Substitutions in an antibody Fv against BH1707

An arginine near the end of a helix stood out in the binding site on BH1707, a protein from Halalkalibacterium. It shared the site with a nearby histidine, an acidic loop and a second helix rich in lysine. All structures and binding outcomes below were computed, and none was measured.

Target sequence: MNREDLEQLEKLTSQLRKQNNEAYHHYIHTVRGDESYEPDFYGQVKPFADSVKEKSDEWKPLALRYVKQYEPDYVYPLQVENTVENLEIISVQSFFPKTGKKRFVEMIKSIDFILEQLEEQVRVTRKGKAH

Starting Fv: VH: EVQLVQSGAEVKKPGESLKISCKGSGYSFTNDWIGWVRQMPGKGLEWMGIIYPADDFIRYSPSFQGQVTISADKSITTAYLQWSSLKASDTAMYYCARFEYDIYEFSLHWGQGTLVTVSS VL: DIVMTQTPLSSPVTLGQPASISCRSSQSLSDDDGSSDFYWLQQRPGQPPRLLIYEVSNRFSGVPDRFSGSGAGTDFTLKISRVEAEDVGVYYCMQDVRGRLTFGGGTKVEIK

Predicted complex (target, then binder):
């Protein structure tokens, strides 16, 4: 992978990690913390879910190429696929009180683990590619 | 680490106003719930209300709705508990508490307490 | 509001012996996937409260393994396997369903 692709991969990984954390805090604090909360589909849910999907769609091919070329620790192609699926799920589920907390938090943790590992290892790879 | 530092003890008379503070450090003030707890002398803990500074959302316990005002100033990472007119029955220890929701671990941090004494 | 009822009100215990504290809620604290926003706190004499157990059974960092939490639905238990002098204080259960926080009345643990 060239320098620009690695830079974009790190950027998208960091952005998705921030969005995963935002989904977690929104669910825990706003949705579960306020019984009067009602999701605003067109004002909140759709814009957030679309933003996550846009980034995850761009991230996926870069992450798969990186994993195949560099074979990072703890990150395999199936986990990249699962992370994309879980991001799409939590980006919507984070707005609904009926979302079960245990399963939701397990997905959030699973996503964060993969993104953290990739973010760190891509940074190391980028430092090693100095000209 | 995380610290919640409350304002000092207060001795007041009935009918006076009071505003006590809880200053946070070592964390993002706006990302977590901050609550106020009353403990009357020799009694248990009572939730008074909570604030989520990120959204300026406040919820009062029913027993305290209309009795106190909870607020926050994000620029100085400080939450407040305020009475417009104190009563002798407001004599108590008051704690602030911060709910820290990390993905991997929950934590609940407490201030040292502010003793409020209201007597003629 | 959800009423939290603790028993016993007082638990005098011989040093090194077990203690068991019960908390009952007026309605189920379990959500659809079985998780519960249920907590145990400890307040030592003259100190602010501190977190012991979160989400029914998870020990907070630094809490000794002699403390354990269990339960589901409306019935929850804190156990201390071997009471030590430092365990003297008042223990509170707490729930946080939909941000409507309530405490139990407290259970005083003291050494006989």
């Amino acid at each position: 992978m060239n320098r620009e692709d690695l830079e974009q991969l790190e950027k998208l990984t960091s952005q998705l990690r921030k969005q995963n954390n935002e989904a977690y805090h929104h669910y825990i604090h706003t949705v579960r913390g306020d019984e009067s909360y009602e999701p605003d589909f067109y004002g909140q849910v759709k814009p957030f879910a679309d933003s996550v999907k846009e980034k995850s769609d761009e991230w996926k091919p870069l992450a798969l190429r990186y994993v195949k070329q560099y074979e990072p620790d703890y990150v395999y192609p199936l986990q990249v696929e699962n992370t994309v699926e879980n991001l799409e799920i939590i980006s919507v589920q984070s707005f609904f009180p009926k979302t079960g907390k245990k399963r939701f938090v397990e997905m959030i943790k699973s996503i964060d683990f993969i993104l953290e590992q990739l973010e760190e290892q891509v940074r190391v790879t980028r430092k090693g590619k100095a000209h | 680490e995380v610290q919640l530092v409350q304002s000092g003890a207060e001795v007041k008379k009935p009918g006076e106003s009071l505003k006590i503070s809880c200053k946070g450090s070592g964390y993002s003030f706006t990302n977590d719930w901050i609550g106020w707890v009353r403990q009357m002398p020799g009694k248990g803990l009572e939730w008074m209300g909570i604030i989520y500074p990120a959204d300026d959302f406040i919820r009062y316990s029913p027993s305290f709705q209309g009795q106190v005002t909870i607020s926050a100033d994000k620029s100085i990472t400080t939450a407040y508990l305020q009475w417009s007119s104190l009563k002798a029955s407001d004599t108590a220890m008051y704690y602030c508490a911060r709910f820290e929701y990390d993905i991997y671990e929950f934590s609940l941090h407490w201030g040292q307490g502010t003793l409020v004494t209201v007597s003629s | 509001d959800i009423v939290m009822t603790q028993t016993p009100l007082s638990s005098p215990v011989t040093l090194g012996q077990p203690a068991s504290i019960s908390c009952r809620s007026s309605q189920s604290l379990s959500d659809d996937d079985g998780s519960s926003d249920f907590y145990w706190l400890q307040q030592r004499p003259g100190q602010p409260p501190r977190l012991l157990i979160y989400e029914v059974s998870n020990r907070f960092s630094g809490v000794p393994d002699r403390f354990s939490g269990s339960g589901a639905g409306t019935d929850f238990t804190l156990k201390i396997s071997r009471v030590e002098a430092e365990d003297v204080g008042v223990y509170y259960c707490m729930q946080d369903v939909r941000g409507r926080l309530t405490f139990g009345g407290g259970t005083k643990v003291e050494i006989k």

Binder residues carry H: for the heavy chain or L: for the light chain, numbered sequentially along each, and target residues have no prefix. Each trial modified the best design so far, called the incumbent.

Trial 1 made H:Tyr52Phe + H:Phe57Trp in CDR-H2, where the tyrosine had rested against His29 and the phenylalanine against Asp34. For this pair, predicted binding to the target was much lower. The variant could not be placed reliably, so its contacts were unknown. Either the missing hydroxyl or the bulkier ring beside Asp34 may have been responsible.

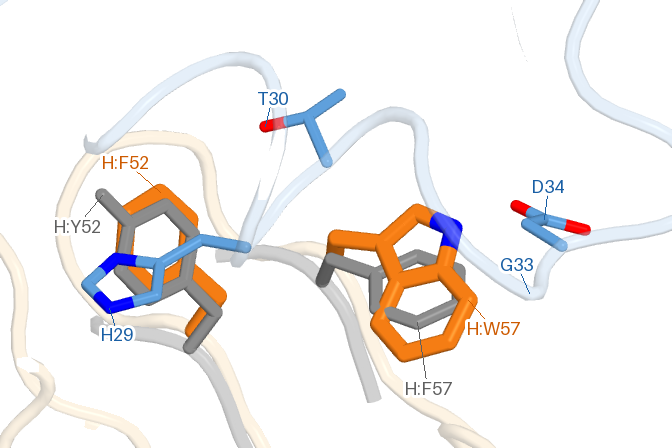
H:Tyr52Phe + H:Phe57Trp near His29, Thr30, Gly33 and Asp34, with old side chains in gray, new ones in orange and target residues in blue. The close-ups each come from a single predicted structure, whose polar contacts are dashed; some don't hold up in repeat predictions, and the text doesn't count them.

Trial 2 made H:Asp32Arg + H:Tyr52Phe. The CDR-H1 aspartate had only grazed His29, against which the tyrosine lay. Grafting these onto the incumbent greatly loosened its modelled grip, and no trustworthy structure emerged. H:Tyr52Phe had now appeared in two large losses, hinting that a polar tip mattered there, although it was never tested alone.

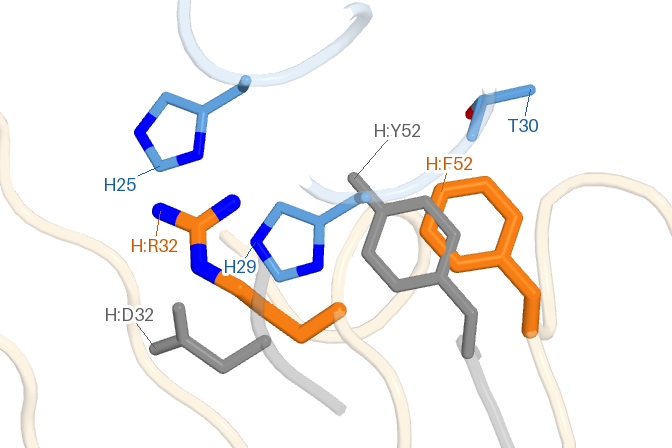
H:Asp32Arg + H:Tyr52Phe with His25, His29 and Thr30.

Trial 3 made H:Tyr101Phe + L:Ser35Ala. The CDR-H3 tyrosine had sat against Tyr24, Ile28 and His29, while the CDR-L1 serine had brushed Lys101 and Lys102. Basically, the pair left predicted binding about where it was, and the starting design stayed. The phenylalanine kept Ile28 and His29 but lost Tyr24, and the alanine settled against Lys102. Neither hydroxyl seemed essential.

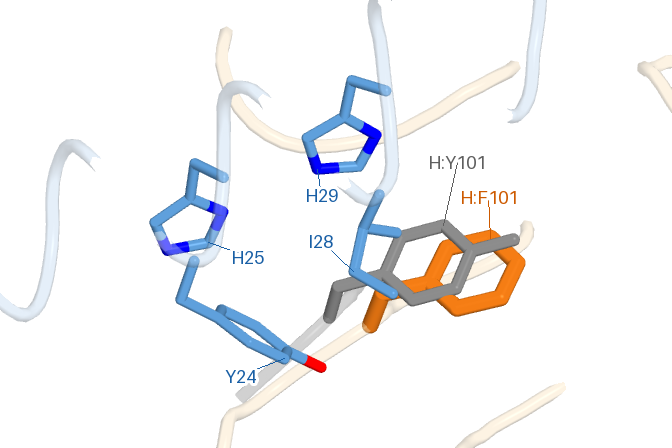
H:Tyr101Phe among Tyr24, His25, Ile28 and His29.

Trial 4 made H:Phe99Gln + L:Asp33Ser. The CDR-H3 phenylalanine had scarcely reached His29. The CDR-L1 aspartate had lain against Gly100 and Lys102, hydrogen bonding to the backbone of Lys101, Lys102 and Arg103. For these substitutions, computed binding was much lower, with no dependable pose. The first turn of a helix exposes backbone NH groups that suit a carboxylate, and serine probably capped this one less well. Losing the phenylalanine could also have disturbed CDR-H3.

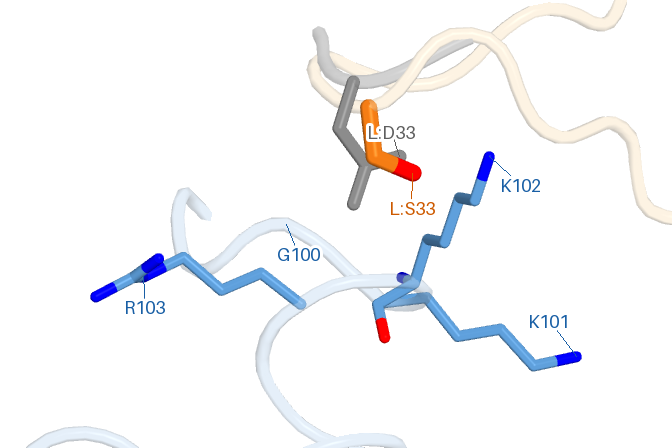
L:Asp33Ser laid onto the earlier design's pose, beside Gly100, Lys101, Lys102 and Arg103.

Trial 5 made L:Asp32Thr + L:Asp37Glu in CDR-L1. L:Asp32 had had no lasting contact with the target, whereas L:Asp37 had formed salt bridges with Arg32 and Lys101. Adding the pair to the incumbent loosened its predicted grip and left the binding geometry uncertain. Glutamate kept the charge, so any fault at L:37 probably lay in its extra length.

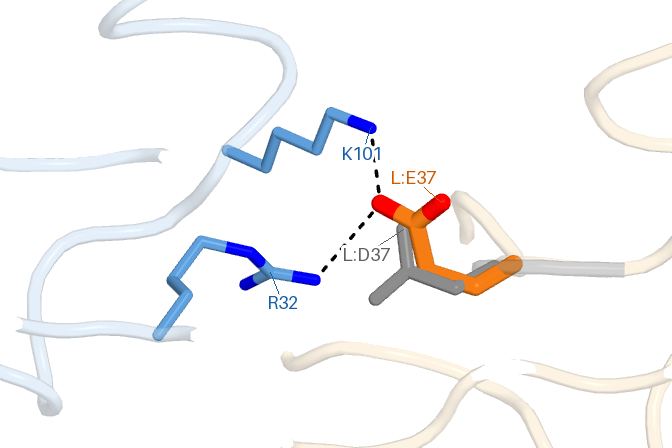
L:Asp37Glu with Arg32 and Lys101.

Trial 6 made H:Tyr104Trp + L:Asp32Ser. The CDR-H3 tyrosine had pressed against Lys109 and Asp112 and hydrogen bonded to the latter, and the aspartate had lacked a steady partner. This pair pushed predicted binding upward and entered the incumbent. The tryptophan kept a hydrogen bond to Asp112 and lay against Lys109 and Phe113, while the serine lightly touched Lys98, Thr99 and Gly100. An indole offers a broader nonpolar face while still donating a hydrogen bond, which plausibly helped, but the serine may have contributed too.

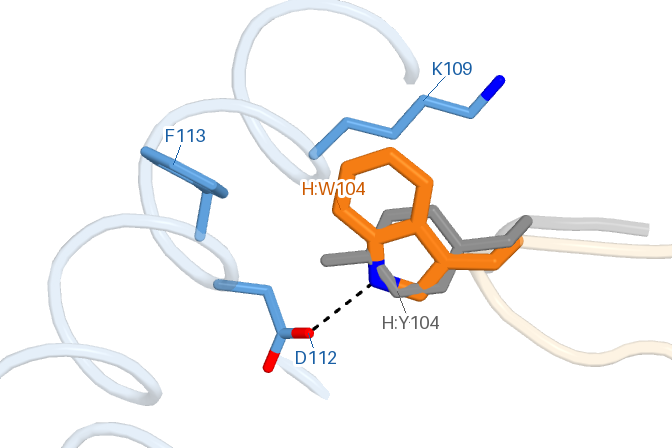
H:Tyr104Trp beside Lys109, Asp112 and Phe113.

Trial 7 made L:Ser32Gln + L:Asp37Gln. The serine had skimmed the loop from Lys98 to Gly100, and the aspartate had paired with Arg32 and Lys101. For the two glutamines, predicted binding was far lower. No reliable complex was obtained, but removing a negative charge beside these basic residues was a likely cost.

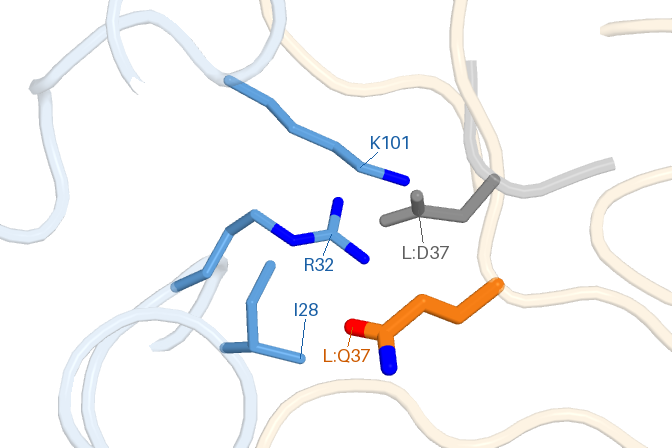
L:Asp37Gln near Ile28, Arg32 and Lys101.

Trial 8 made H:Asn31Gln + H:Arg59Leu. The CDR-H1 asparagine had hydrogen bonded to His29 through its own backbone. The CDR-H2 arginine had bonded to the backbone of Gly33 and formed a salt bridge with Asp34. Grafting these onto the incumbent sharply weakened its computed hold. The glutamine kept the backbone bond and H:Trp33 gained contact with Gly33, but the leucine made no lasting contact. This pointed to the loss of the arginine's polar interactions as the likelier cause.

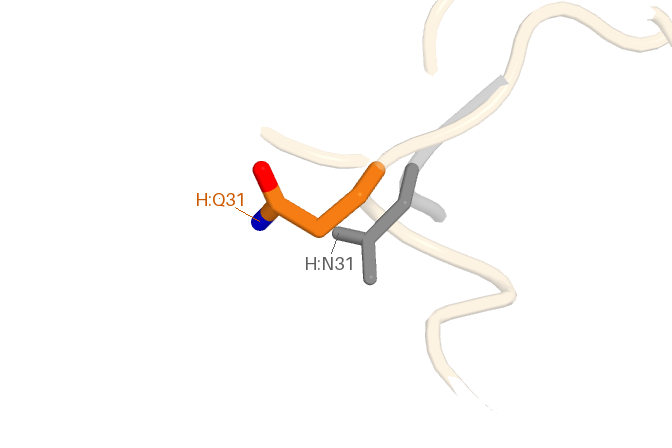
H:Asn31Gln, with no target residue close enough to be drawn.

Trial 9 made H:Ile103Val + L:Asp31Asn. The CDR-H3 isoleucine had nestled among Tyr24, Ile108, Lys109 and Asp112. The CDR-L1 aspartate had formed a salt bridge with Arg32 and a hydrogen bond to the backbone of Lys101. In short, the pair drove predicted binding steeply downward, and the pose was unresolved. Valine may have underfilled the space between the helices, and asparagine could not have supplied the charge for a salt bridge.

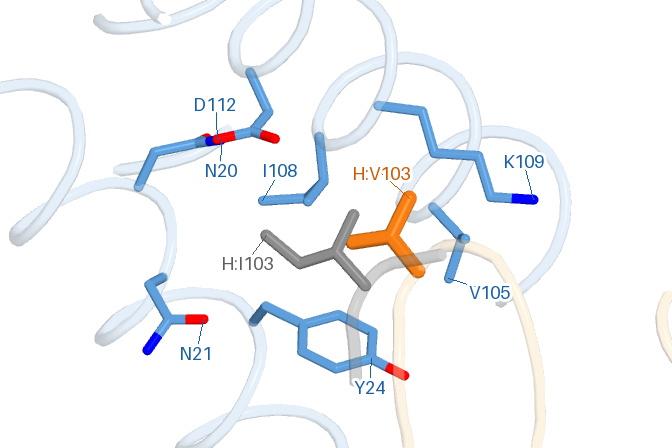
H:Ile103Val laid onto the earlier design's pose, among residues including Tyr24, Ile108, Lys109 and Asp112.

Trial 10 made H:Tyr52Arg + L:Arg98Tyr. The tyrosine had leaned on His29, and the CDR-L3 arginine on Glu35. For this exchange, predicted binding was higher, and both substitutions were carried forward. H:Arg52 stayed against His29 and added a hydrogen bond to its backbone, while L:Tyr98 spread across Arg32, Asp34 and Glu35. H:Arg59 lost its bond to Gly33. The long hydrogen bond donor, the broad ring or both could have accounted for the gain.

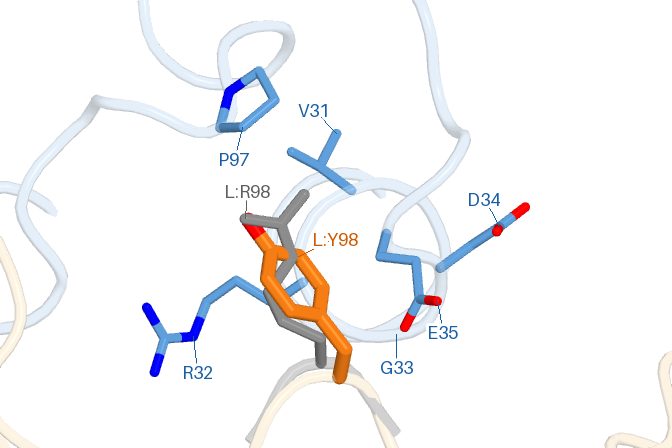
L:Arg98Tyr with the stretch from Val31 to Glu35, and Pro97.

Trial 11 made H:Arg52Ser + H:Asp102Ser. The arginine had held His29 by packing and a hydrogen bond, and the backbone of the CDR-H3 aspartate had bonded to Tyr24. Putting both serines into the incumbent greatly loosened its predicted grip, leaving no credible pose. Serine at H:52 was probably too short to reach His29. The bond from H:102 needed no particular side chain, though the aspartate might have supported the loop's shape.

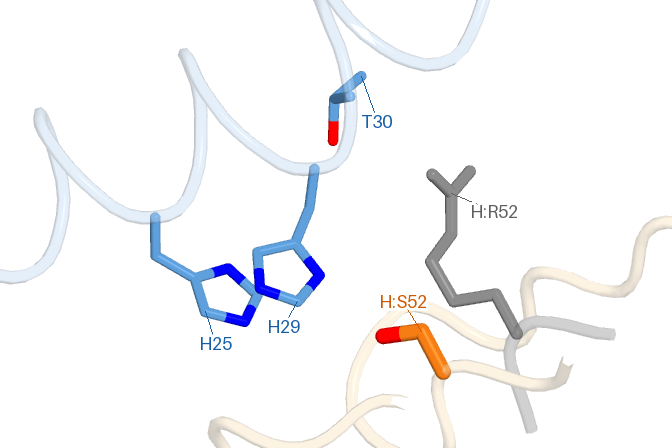
H:Arg52Ser near His25, His29 and Thr30.

Trial 12 made H:Arg52Ser + L:Asp31Gly, replacing the arginine on His29 and the aspartate that had engaged Arg32 and the Lys101 backbone. Basically, these pushed computed binding far downward. The new contacts could not be established. Both substitutions shortened side chains that had made polar contacts, and glycine may also have made CDR-L1 more flexible.

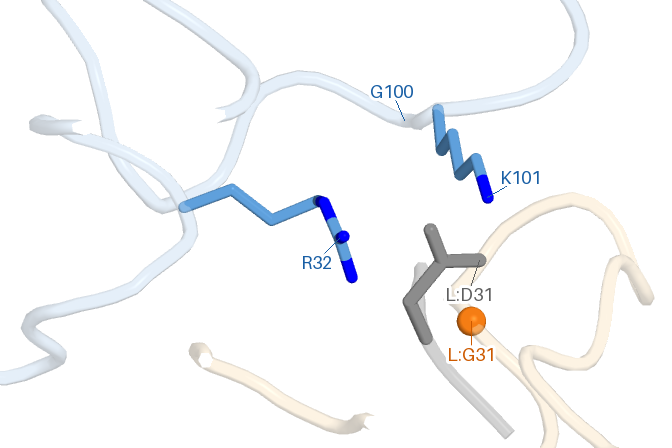
L:Asp31Gly with Arg32, Gly100 and Lys101.

Trial 13 made L:Asp37Asn + L:Glu55Leu. The aspartate had formed salt bridges with Arg32 and Lys101, and the CDR-L2 glutamate with Lys101. For this pair, predicted binding was much lower, and the Fv had no well-defined placement. Asparagine nearly preserved the aspartate's shape, so lost charge, at either position or both, was a plausible explanation.

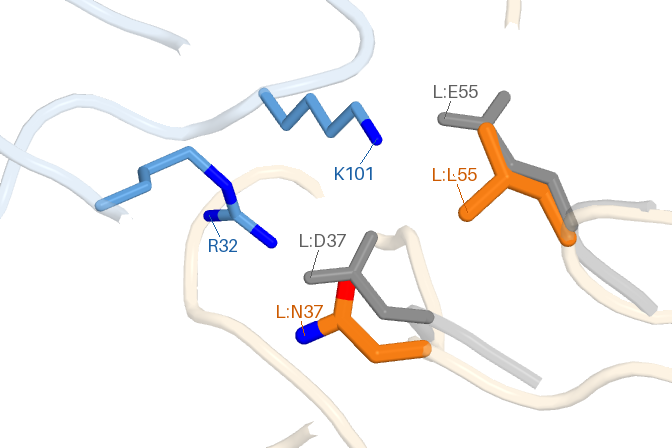
L:Asp37Asn + L:Glu55Leu laid onto the earlier design's pose, beside Arg32 and Lys101.

Trial 14 made H:Arg52Ile + L:Ser36Asp. The arginine had touched His29 and bonded to its backbone, while the CDR-L1 serine had made no consistent contact. Grafting these onto the incumbent weakened its modelled grip severely. The isoleucine still lay against His29 but made no hydrogen bond, the aspartate found no target partner, and H:Arg59 regained its bond to Gly33. Packing alone seemed insufficient at H:52, in keeping with the phenylalanine trials, although another charge in the already acidic CDR-L1 could also have hurt.

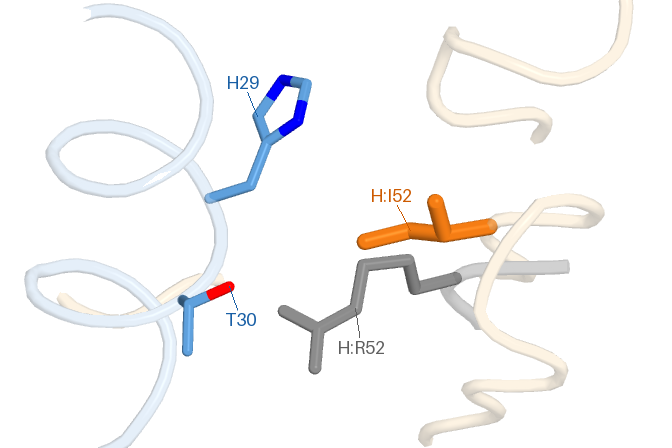
H:Arg52Ile beside His29 and Thr30.

Trial 15 made H:Arg59Lys + L:Asp33Arg. In the incumbent, the arginine had only brushed Gly33, Asp34 and Glu35. The aspartate had rested on Gly100 and Lys102 and bonded to the backbone of Lys102 and Arg103. Together, the substitutions sent predicted binding sharply downward, with no reliable structure to inspect. The charge reversal was the stronger suspect, since an arginine side chain cannot accept those hydrogen bonds and would have faced a positive patch.

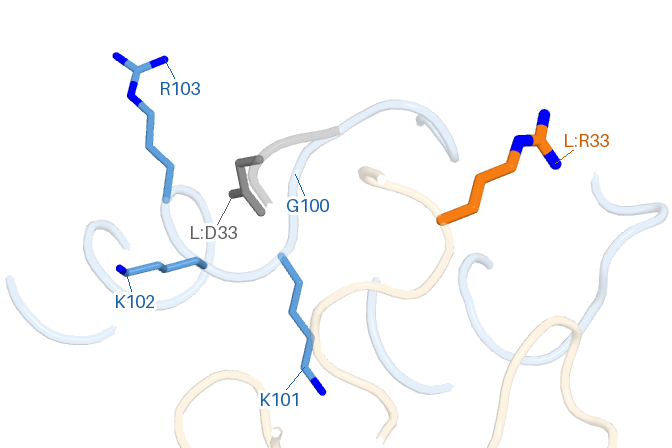
L:Asp33Arg laid onto the earlier design's pose, near Gly100, Lys101, Lys102 and Arg103.

Trial 16 made L:Asp37Gln + L:Glu55Trp. Both acids had paired with Lys101, and the aspartate with Arg32 as well. For this combination, computed binding was far lower, and the pose was again uncertain. As in trial 13, neutral replacements probably left the basic residues without partners, and tryptophan may have added crowding.

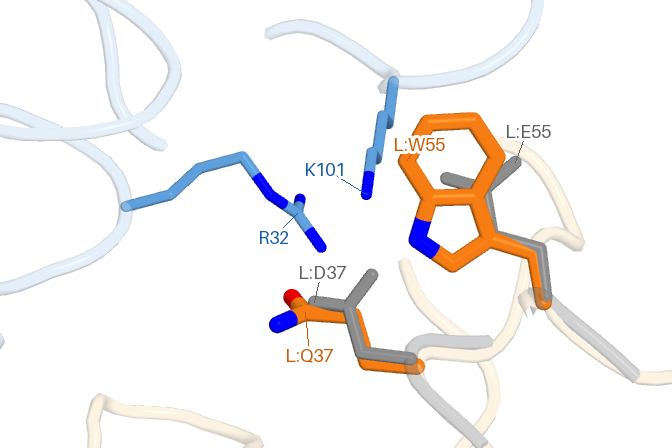
L:Asp37Gln + L:Glu55Trp laid onto the earlier design's pose, with Arg32 and Lys101.

Trial 17 made L:Gly34Arg + L:Gly99Tyr. The CDR-L1 glycine had had no stable contact, and the CDR-L3 glycine had just reached Arg32. Grafting these onto the incumbent improved its predicted grip, and both were kept. L:Tyr99 hydrogen bonded to the backbone of Ile28 and covered Gly33. L:Arg34 lay against Arg32 and bonded to its backbone, despite bringing like charges close.

Contacts also shifted elsewhere. H:Asn31 traded its bond to His29 for one to His25, H:Arg59 recovered its bond to Gly33, and the backbone of L:Ser32 bonded to Arg32. H:Phe57 left Asp34, and L:Asp31 lost its salt bridge with Arg32. Reaching the target's backbone from positions that had lacked side chains probably outweighed these losses, though neither substitution could be credited alone.

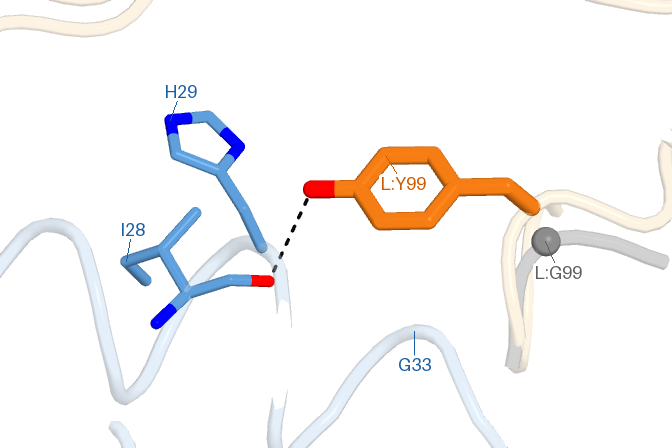
L:Gly99Tyr beside Ile28, His29 and Gly33.

The best design overall came from trial 17 and carried H:Tyr52Arg + H:Tyr104Trp + L:Asp32Ser + L:Gly34Arg + L:Arg98Tyr + L:Gly99Tyr. Its predicted binding was far better than that of the starting Fv, and its interface was modelled with confidence.

Final Fv: VH: EVQLVQSGAEVKKPGESLKISCKGSGYSFTNDWIGWVRQMPGKGLEWMGIIRPADDFIRYSPSFQGQVTISADKSITTAYLQWSSLKASDTAMYYCARFEYDIWEFSLHWGQGTLVTVSS VL: DIVMTQTPLSSPVTLGQPASISCRSSQSLSDSDRSSDFYWLQQRPGQPPRLLIYEVSNRFSGVPDRFSGSGAGTDFTLKISRVEAEDVGVYYCMQDVYYRLTFGGGTKVEIK

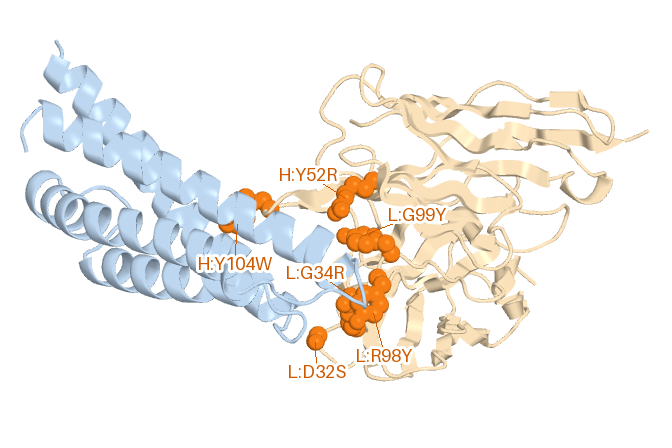
The whole final complex, with the target in pale blue, the binder in pale orange and side chains that differ from the start as orange spheres.

Because substitutions came in pairs, the preferences of single positions remained inferences. On the basic side of the site, the predictions favored acids: aspartate at L:33 to cap the helix beginning near Lys101, aspartate at L:37 for Arg32, and glutamate at L:55 for Lys101. Along the helices, they favored isoleucine at H:103 between Tyr24 and Ile108, and a large aromatic donor at H:104 reaching Asp112 and Phe113. Either tyrosine or phenylalanine served at H:101.

From Ile28 to Glu35, the predictions favored side chains that combined reach with polarity: arginine at H:52, H:59 and L:34 and tyrosine at L:99, all bonding to the target's backbone, with tyrosine at L:98 lying across the loop. They argued against short or purely nonpolar residues at H:52, against trimming H:Ile103 or replacing L:Asp31, and most consistently against neutralizing or reversing the light chain's charges facing Arg32 and Lys101.